# A minibinder interface with a Campylobacter sputorum effector binding subunit

Target, the transcription activator effector binding subunit (possibly a single domain of it): MRFVEILEEFEIYGFSAKTSNLDETKSPKIAPLWDKFLQNYDGKSEIYCTYSDYESDVNGEYIFCIGTKSQSSLNLKISKVNSGKYIVFDSKFNNGNDTLNTWKQIWSFFESSNLIRAYKTDFERYFDGNLEIYIGIK

Starting minibinder, 72 residues: DEEFDFDIDFDEDNPDERRLARNFRRQKRAFKRRIRRYRRSGGKGLSDRQLKILILAFVSPFLIAVYYLRNQ

In silico complex, binder last:
Amino acid sequence: MRFVEILEEFEIYGFSAKTSNLDETKSPKIAPLWDKFLQNYDGKSEIYCTYSDYESDVNGEYIFCIGTKSQSSLNLKISKVNSGKYIVFDSKFNNGNDTLNTWKQIWSFFESSNLIRAYKTDFERYFDGNLEIYIGIK
Amino acid sequence: DEEFDFDIDFDEDNPDERRLARNFRRQKRAFKRRIRRYRRSGGKGLSDRQLKILILAFVSPFLIAVYYLRNQ
Repeated sequence: MRFVEILEEFEIYGFSAKTSNLDETKSPKIAPLWDKFLQNYDGKSEIYCTYSDYESDVNGEYIFCIGTKSQSSLNLKISKVNSGKYIVFDSKFNNGNDTLNTWKQIWSFFESSNLIRAYKTDFERYFDGNLEIYIGIK
Repeated sequence: DEEFDFDIDFDEDNPDERRLARNFRRQKRAFKRRIRRYRRSGGKGLSDRQLKILILAFVSPFLIAVYYLRNQ
């Protein structure tokens, strides 16, 4: 894992839904976004998944967005990734277990750390056979 | 289809995980249809690596939901 400071906010253009981790166990809101995303995907851009506008913490509502840095259409929703301090967890994605193990590492790290999650924007970056998960911290 | 041979090991004795498994299977079918449609419409820019990226991003929120259920 690495400490990173994002100096300037940036935008992701895509499709979004308001959800919560509890909602995702009952009536998934994220998965249906794939139909819309693939209709507009250029087949080459890096993919971003953002978790923003947190109501509270891991148990509250948030807005998920899947998209890219490319504004390919005027009908795309905008998700802003705030400037600030982040911890970055790297993974090679050979299979779905790599992603889950990375999230487990993140949750375990914050349980034992004195670092505090900001709950502003967290995001996943998928590129060139790599996964980076950026967790915002205070 | 071998490229869509991905799954999640749900505990279907748990009613909440059983519901999530049904939702996952439904959404996986829709995802497969959309990828096939994308490729038929001239989306030849999807390499095997890019498809793996899409699959992992698709699966990720379901894995998070499973983990959330198991840690309540």

Binder helix 1 lay along target residues K26 to G43. Helix 2 covered a largely hydrophobic surface that included target W34, F93, L100, W107 and Y126.

All structures were computed, and every binding outcome is a prediction from a modelled interface, not a measurement. Each mutant was made from and compared with the reference, the best design up to that point. Residues belong to the binder unless identified as the target's.

## Helix 1 and the contact face of helix 2

F31W enlarged a helix 1 side chain that rested on target W34. The mutant was predicted to bind more loosely than the reference. W31 also reached target L38, but R34 lost that contact and N23 lost its hydrogen bond to the target K26 backbone. The larger ring may have displaced its neighbours.

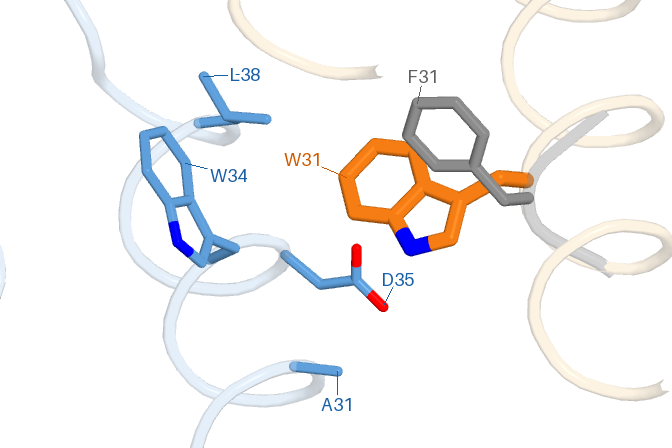
F31W near target W34 and L38, with the old binder laid onto the new pose (old side chain gray, new orange, target residues blue). Dashes in these pictures mark polar contacts in a single prediction; the description keeps to bonds found in a majority of the models.

R49Y, P61Y and Y68K spanned helix 2. R49 had touched target D128 and G129, P61 had met target I30, and Y68 had lain against target N21 and L22 while hydrogen bonding to target N59. Predicted binding fell sharply. The mutant could not be placed reliably, so the cause remained unresolved.

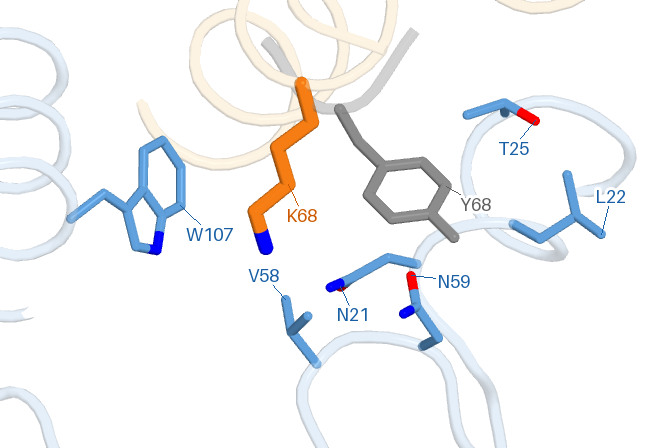
Y68K laid onto the earlier pose, near target N21, L22 and N59.

R34K, F58Y and F62I altered a salt bridge to target D35 and two aromatic contacts, F58 with target W34 and F62 with target P28 and A31. The modelled association seemed to deteriorate. Without a dependable pose, no single mutation could be blamed.

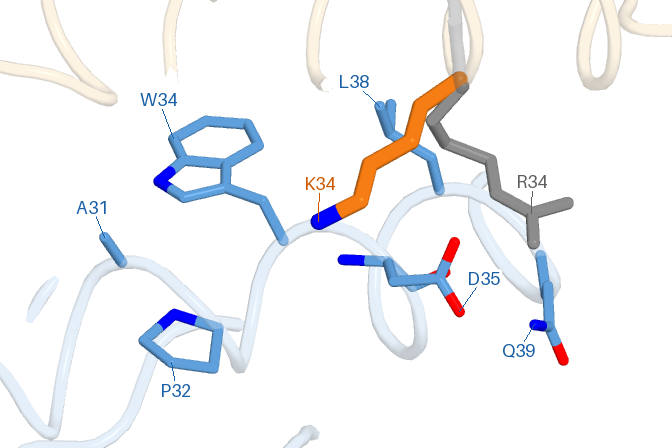
R34K laid onto the earlier pose, near target D35, L38 and Q39.

I64R introduced a charge where isoleucine had met target W103 and W107. The mutant was predicted to perform on par with the reference and was not kept. R64 lay against target Y51 and W103, its aliphatic stem perhaps standing in for isoleucine.

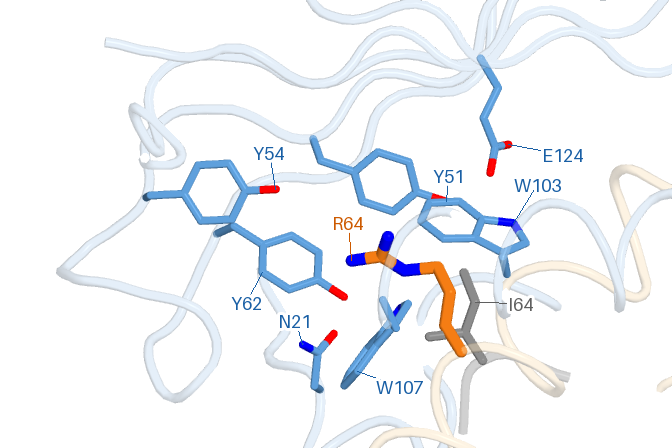
I64R near target Y51, W103 and W107.

R34K alone replaced the helix 1 arginine that paired with target D35 and touched target L38 and Q39. Looser binding was predicted. K34 still touched target D35 but lost the salt bridge and the other contacts, suggesting that arginine's reach and broad guanidinium group mattered beyond its charge.

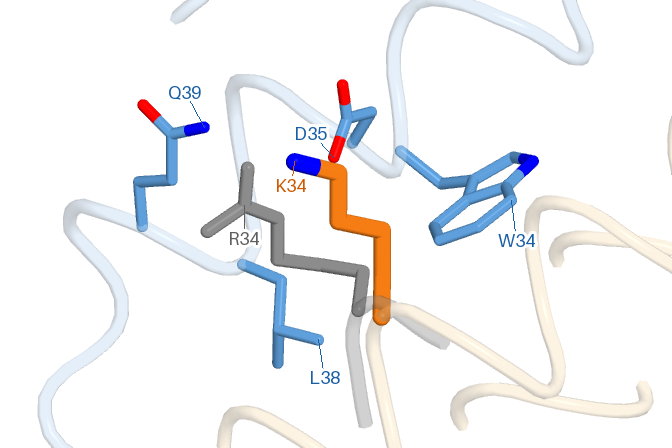
R34K near target D35, L38 and Q39.

## The middle and C-terminal turns of helix 2

A57L enlarged a residue facing target W34 and Y126. Predicted binding rose, and the mutant became the reference. L57 contacted target I47 and Y126, while S60 switched its hydrogen bond from target E124 to target T99. The benefit may have come from added hydrophobic packing or from a reseating of the helix.

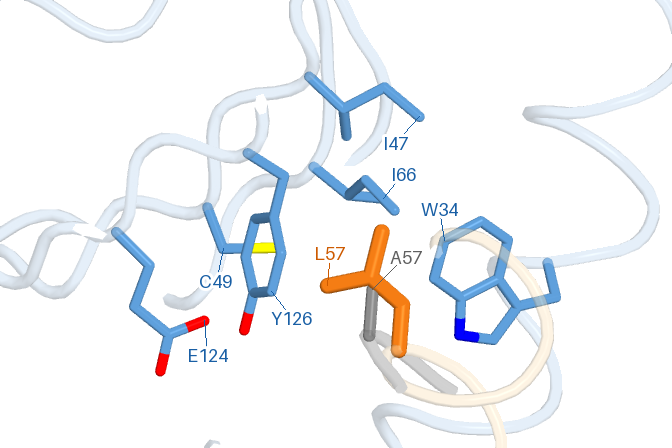
A57L near target W34, I47 and Y126.

P61L, F62I and I64L changed residues touching target I30, target P28 and A31, and target L100, respectively. The computed association deteriorated markedly. No trustworthy pose emerged to explain why, although all three positions remained nonpolar.

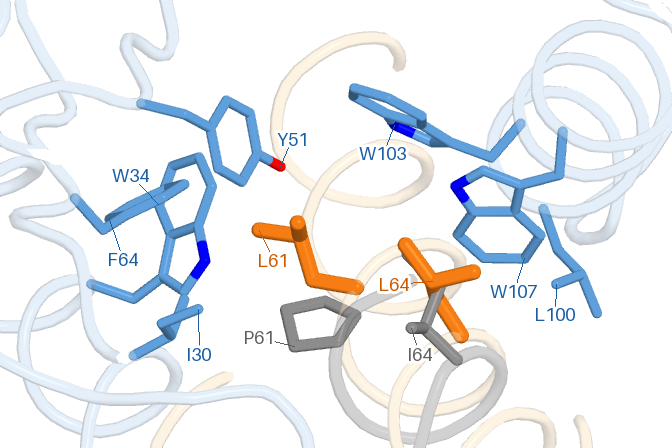
I64L and P61L laid onto the earlier pose, near target I30, W34 and L100.

L46F, F58Y and I64L altered a loop residue that grazed target Y41 and G43, along with the helix 2 contacts to target W34 and L100. The mutant was predicted to perform far worse than the reference. F46 settled against target L38, Y41 and G43, and L64 added target W103 and W107. However, Y58 met target A31 instead of W34, and Y38 lost its hydrogen bond to the target Y41 backbone. The extra packing apparently did not offset such losses.

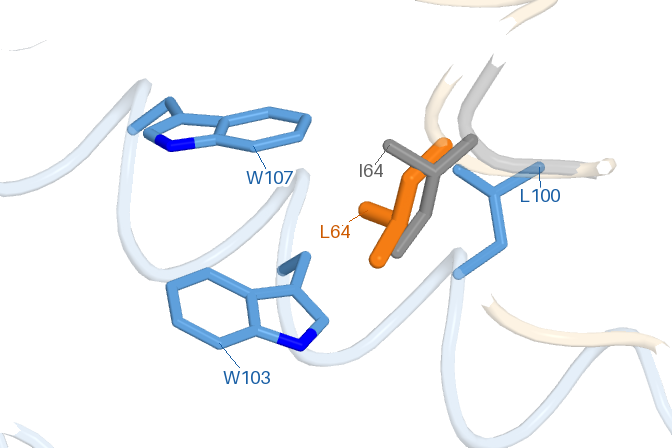
I64L near target L100, W103 and W107.

Y67R removed a ring that lay across target L100, K104 and W107. Much looser binding was predicted. R67 formed a salt bridge with target E111 but retained only W107 of those target partners. Broad aromatic packing was probably worth more here than an ion pair.

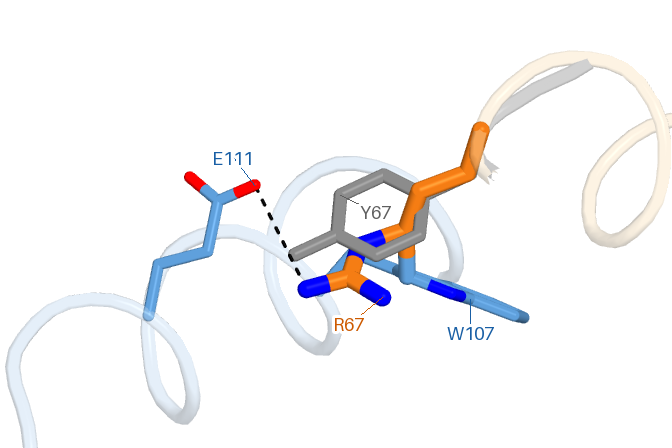
Y67R near target W107 and E111, with the old binder laid onto the new pose.

F6Y, L57G and P61A changed a loop residue with no steady partner, the leucine against target I47 and Y126, and the proline against target I30. Predicted binding went up, and all three mutations were carried forward. Y6 only grazed target G96 and N97, G57 scarcely met target W34 and F93, and A61 touched both target I30 and A31. Replacing proline restores a backbone amide hydrogen and may have regularized helix 2, changing the fit at position 57, but no contribution was isolated.

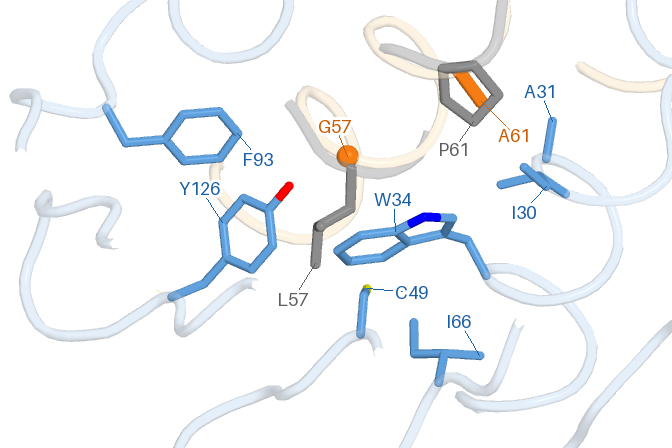
L57G and P61A near target I30, A31, W34 and F93.

## The connecting loop and the start of helix 2

G45R, K52R and I53T clustered around the turn between the helices. G45 had brushed target G43, K52 had touched target N94, and I53 had met target W34, F93 and Y126. The modelled association seemed to improve, making this mutant the reference. R45 hydrogen bonded to the backbone of target L38 and Y41, and R52 to that of target N94, while T53 kept only target F93. Arginine suits exposed backbone carbonyls, and together the new bonds may have outweighed the lost packing.

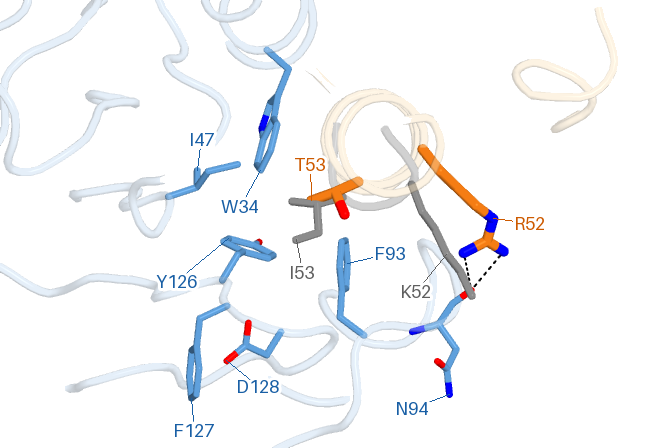
I53T and K52R near target W34, F93, N94 and Y126.

## Contacts around target P28 and G96

F31L, L63E and Y68F were combined. F31 had rested on target D35, L63 on target G96 and N97, and Y68 on target N21, L22 and T25, with a hydrogen bond to target N59. The mutant was predicted to perform on par with the reference, which was retained. L31 and E63 kept the same partners. F68 lost the hydrogen bond and lay against target N21 and W107, where aromatic packing may have compensated.

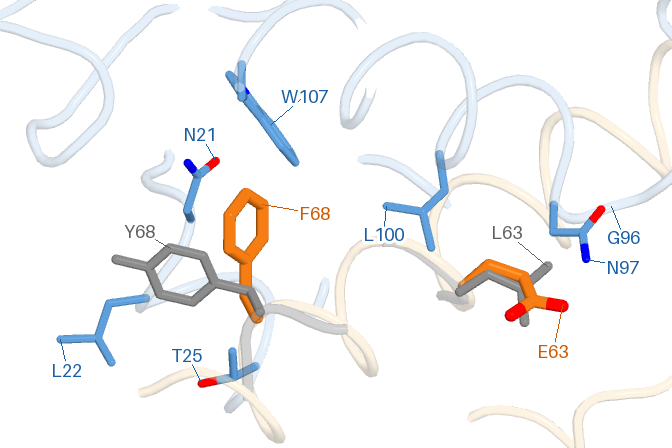
Y68F and L63E near target N21, G96, N97 and W107.

L63E and Y68F were next joined by N23T, at a helix 1 residue that touched target P28 and bonded to the target K26 backbone. Predicted binding stayed level, and the reference was unchanged. E63 and F68 made the same contacts as before, while T23 kept only target P28. The lost hydrogen bond therefore seemed dispensable in this combination.

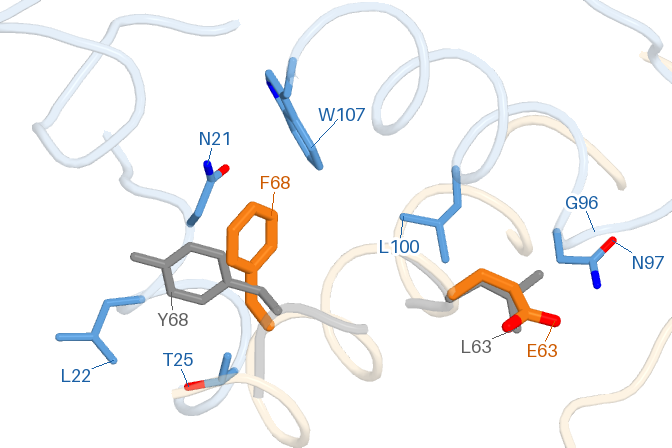
Y68F and L63E among target N21, T25, G96 and W107.

N14S, Q27N and A61S altered a loop residue without stable contacts, a glutamine that bonded to the target P28 backbone and touched target P32, and the alanine against target I30 and A31. The computed association deteriorated greatly. The binder shifted, N27 met target A31 without the hydrogen bond, and S61 kept alanine's partners. The shorter amide, a hydroxyl on a nonpolar patch, or both may have been responsible.

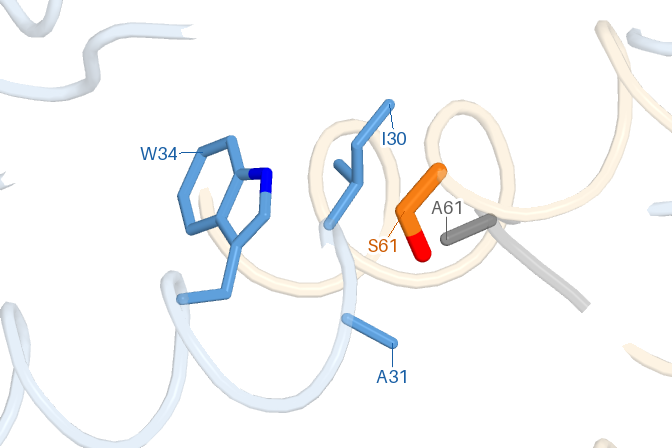
A61S near target I30, A31 and W34.

L63H replaced the leucine lying on target G96 and N97. The mutant was predicted to perform worse than the reference. H63 kept both partners, and several helix 1 contacts disappeared, but the same losses had been tolerated in the F31L, L63E and Y68F mutant. The contacts thus did not explain the result.

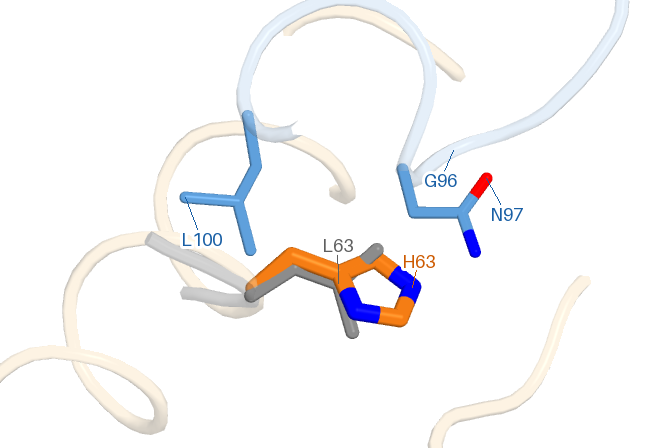
L63H near target G96, N97 and L100.

F62V shortened the side chain covering target P28 and A31. Looser binding was predicted, and the reference stood. V62 only grazed target A31, probably because valine could not reach the proline surface that the aromatic ring had covered.

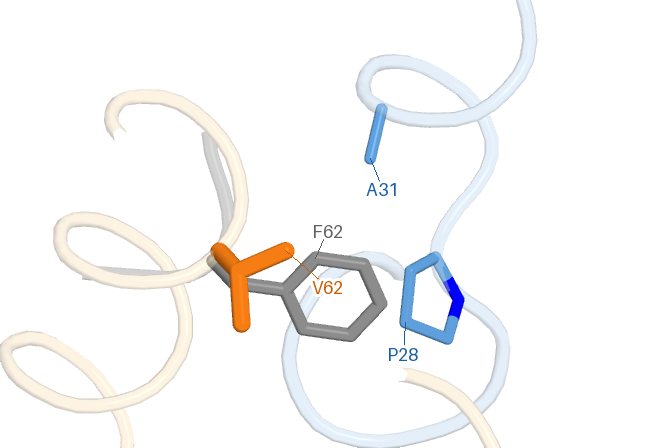
F62V near target P28 and A31.

## The interface as a whole

The best design carried F6Y, G45R, K52R, I53T, A57G and P61A and was predicted to bind far better than the starting minibinder: DEEFDYDIDFDEDNPDERRLARNFRRQKRAFKRRIRRYRRSGGKRLSDRQLRTLILGFVSAFLIAVYYLRNQ

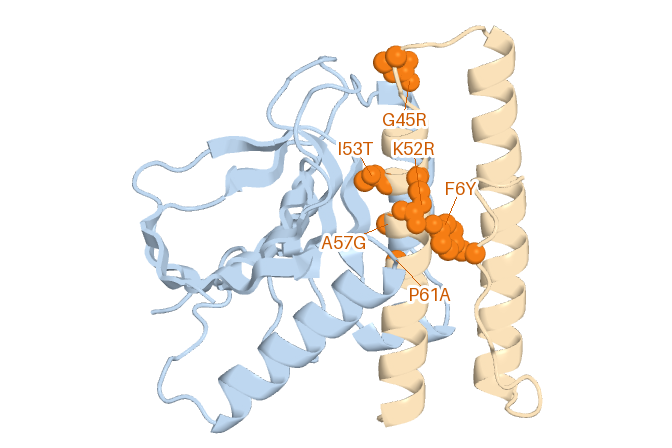
The final complex, with the target pale blue, the binder pale orange and side chains that differ from the start as orange spheres.

The predictions favored a nonpolar helix 2 face with aromatic rings at F62, against target P28 and A31, and at Y67, against target L100, K104 and W107. L54 covered target W34, F37 and L38 but was never varied. Polar contacts flanked this face, with arginine preferred over lysine at position 34, beside target D35. Arginines at 45 and 52, bonded to the target backbone, were favored together with T53, as was a small alanine at 61 together with G57 and Y6.

Position 64 tolerated arginine, and E63 and F68 were accepted in combination. The predictions disfavored tryptophan at 31, histidine at 63, valine at 62 and arginine at 67. They also disfavored every combination containing tyrosine at 58 or a bulky or polar residue at 61, although those mutations were never examined alone.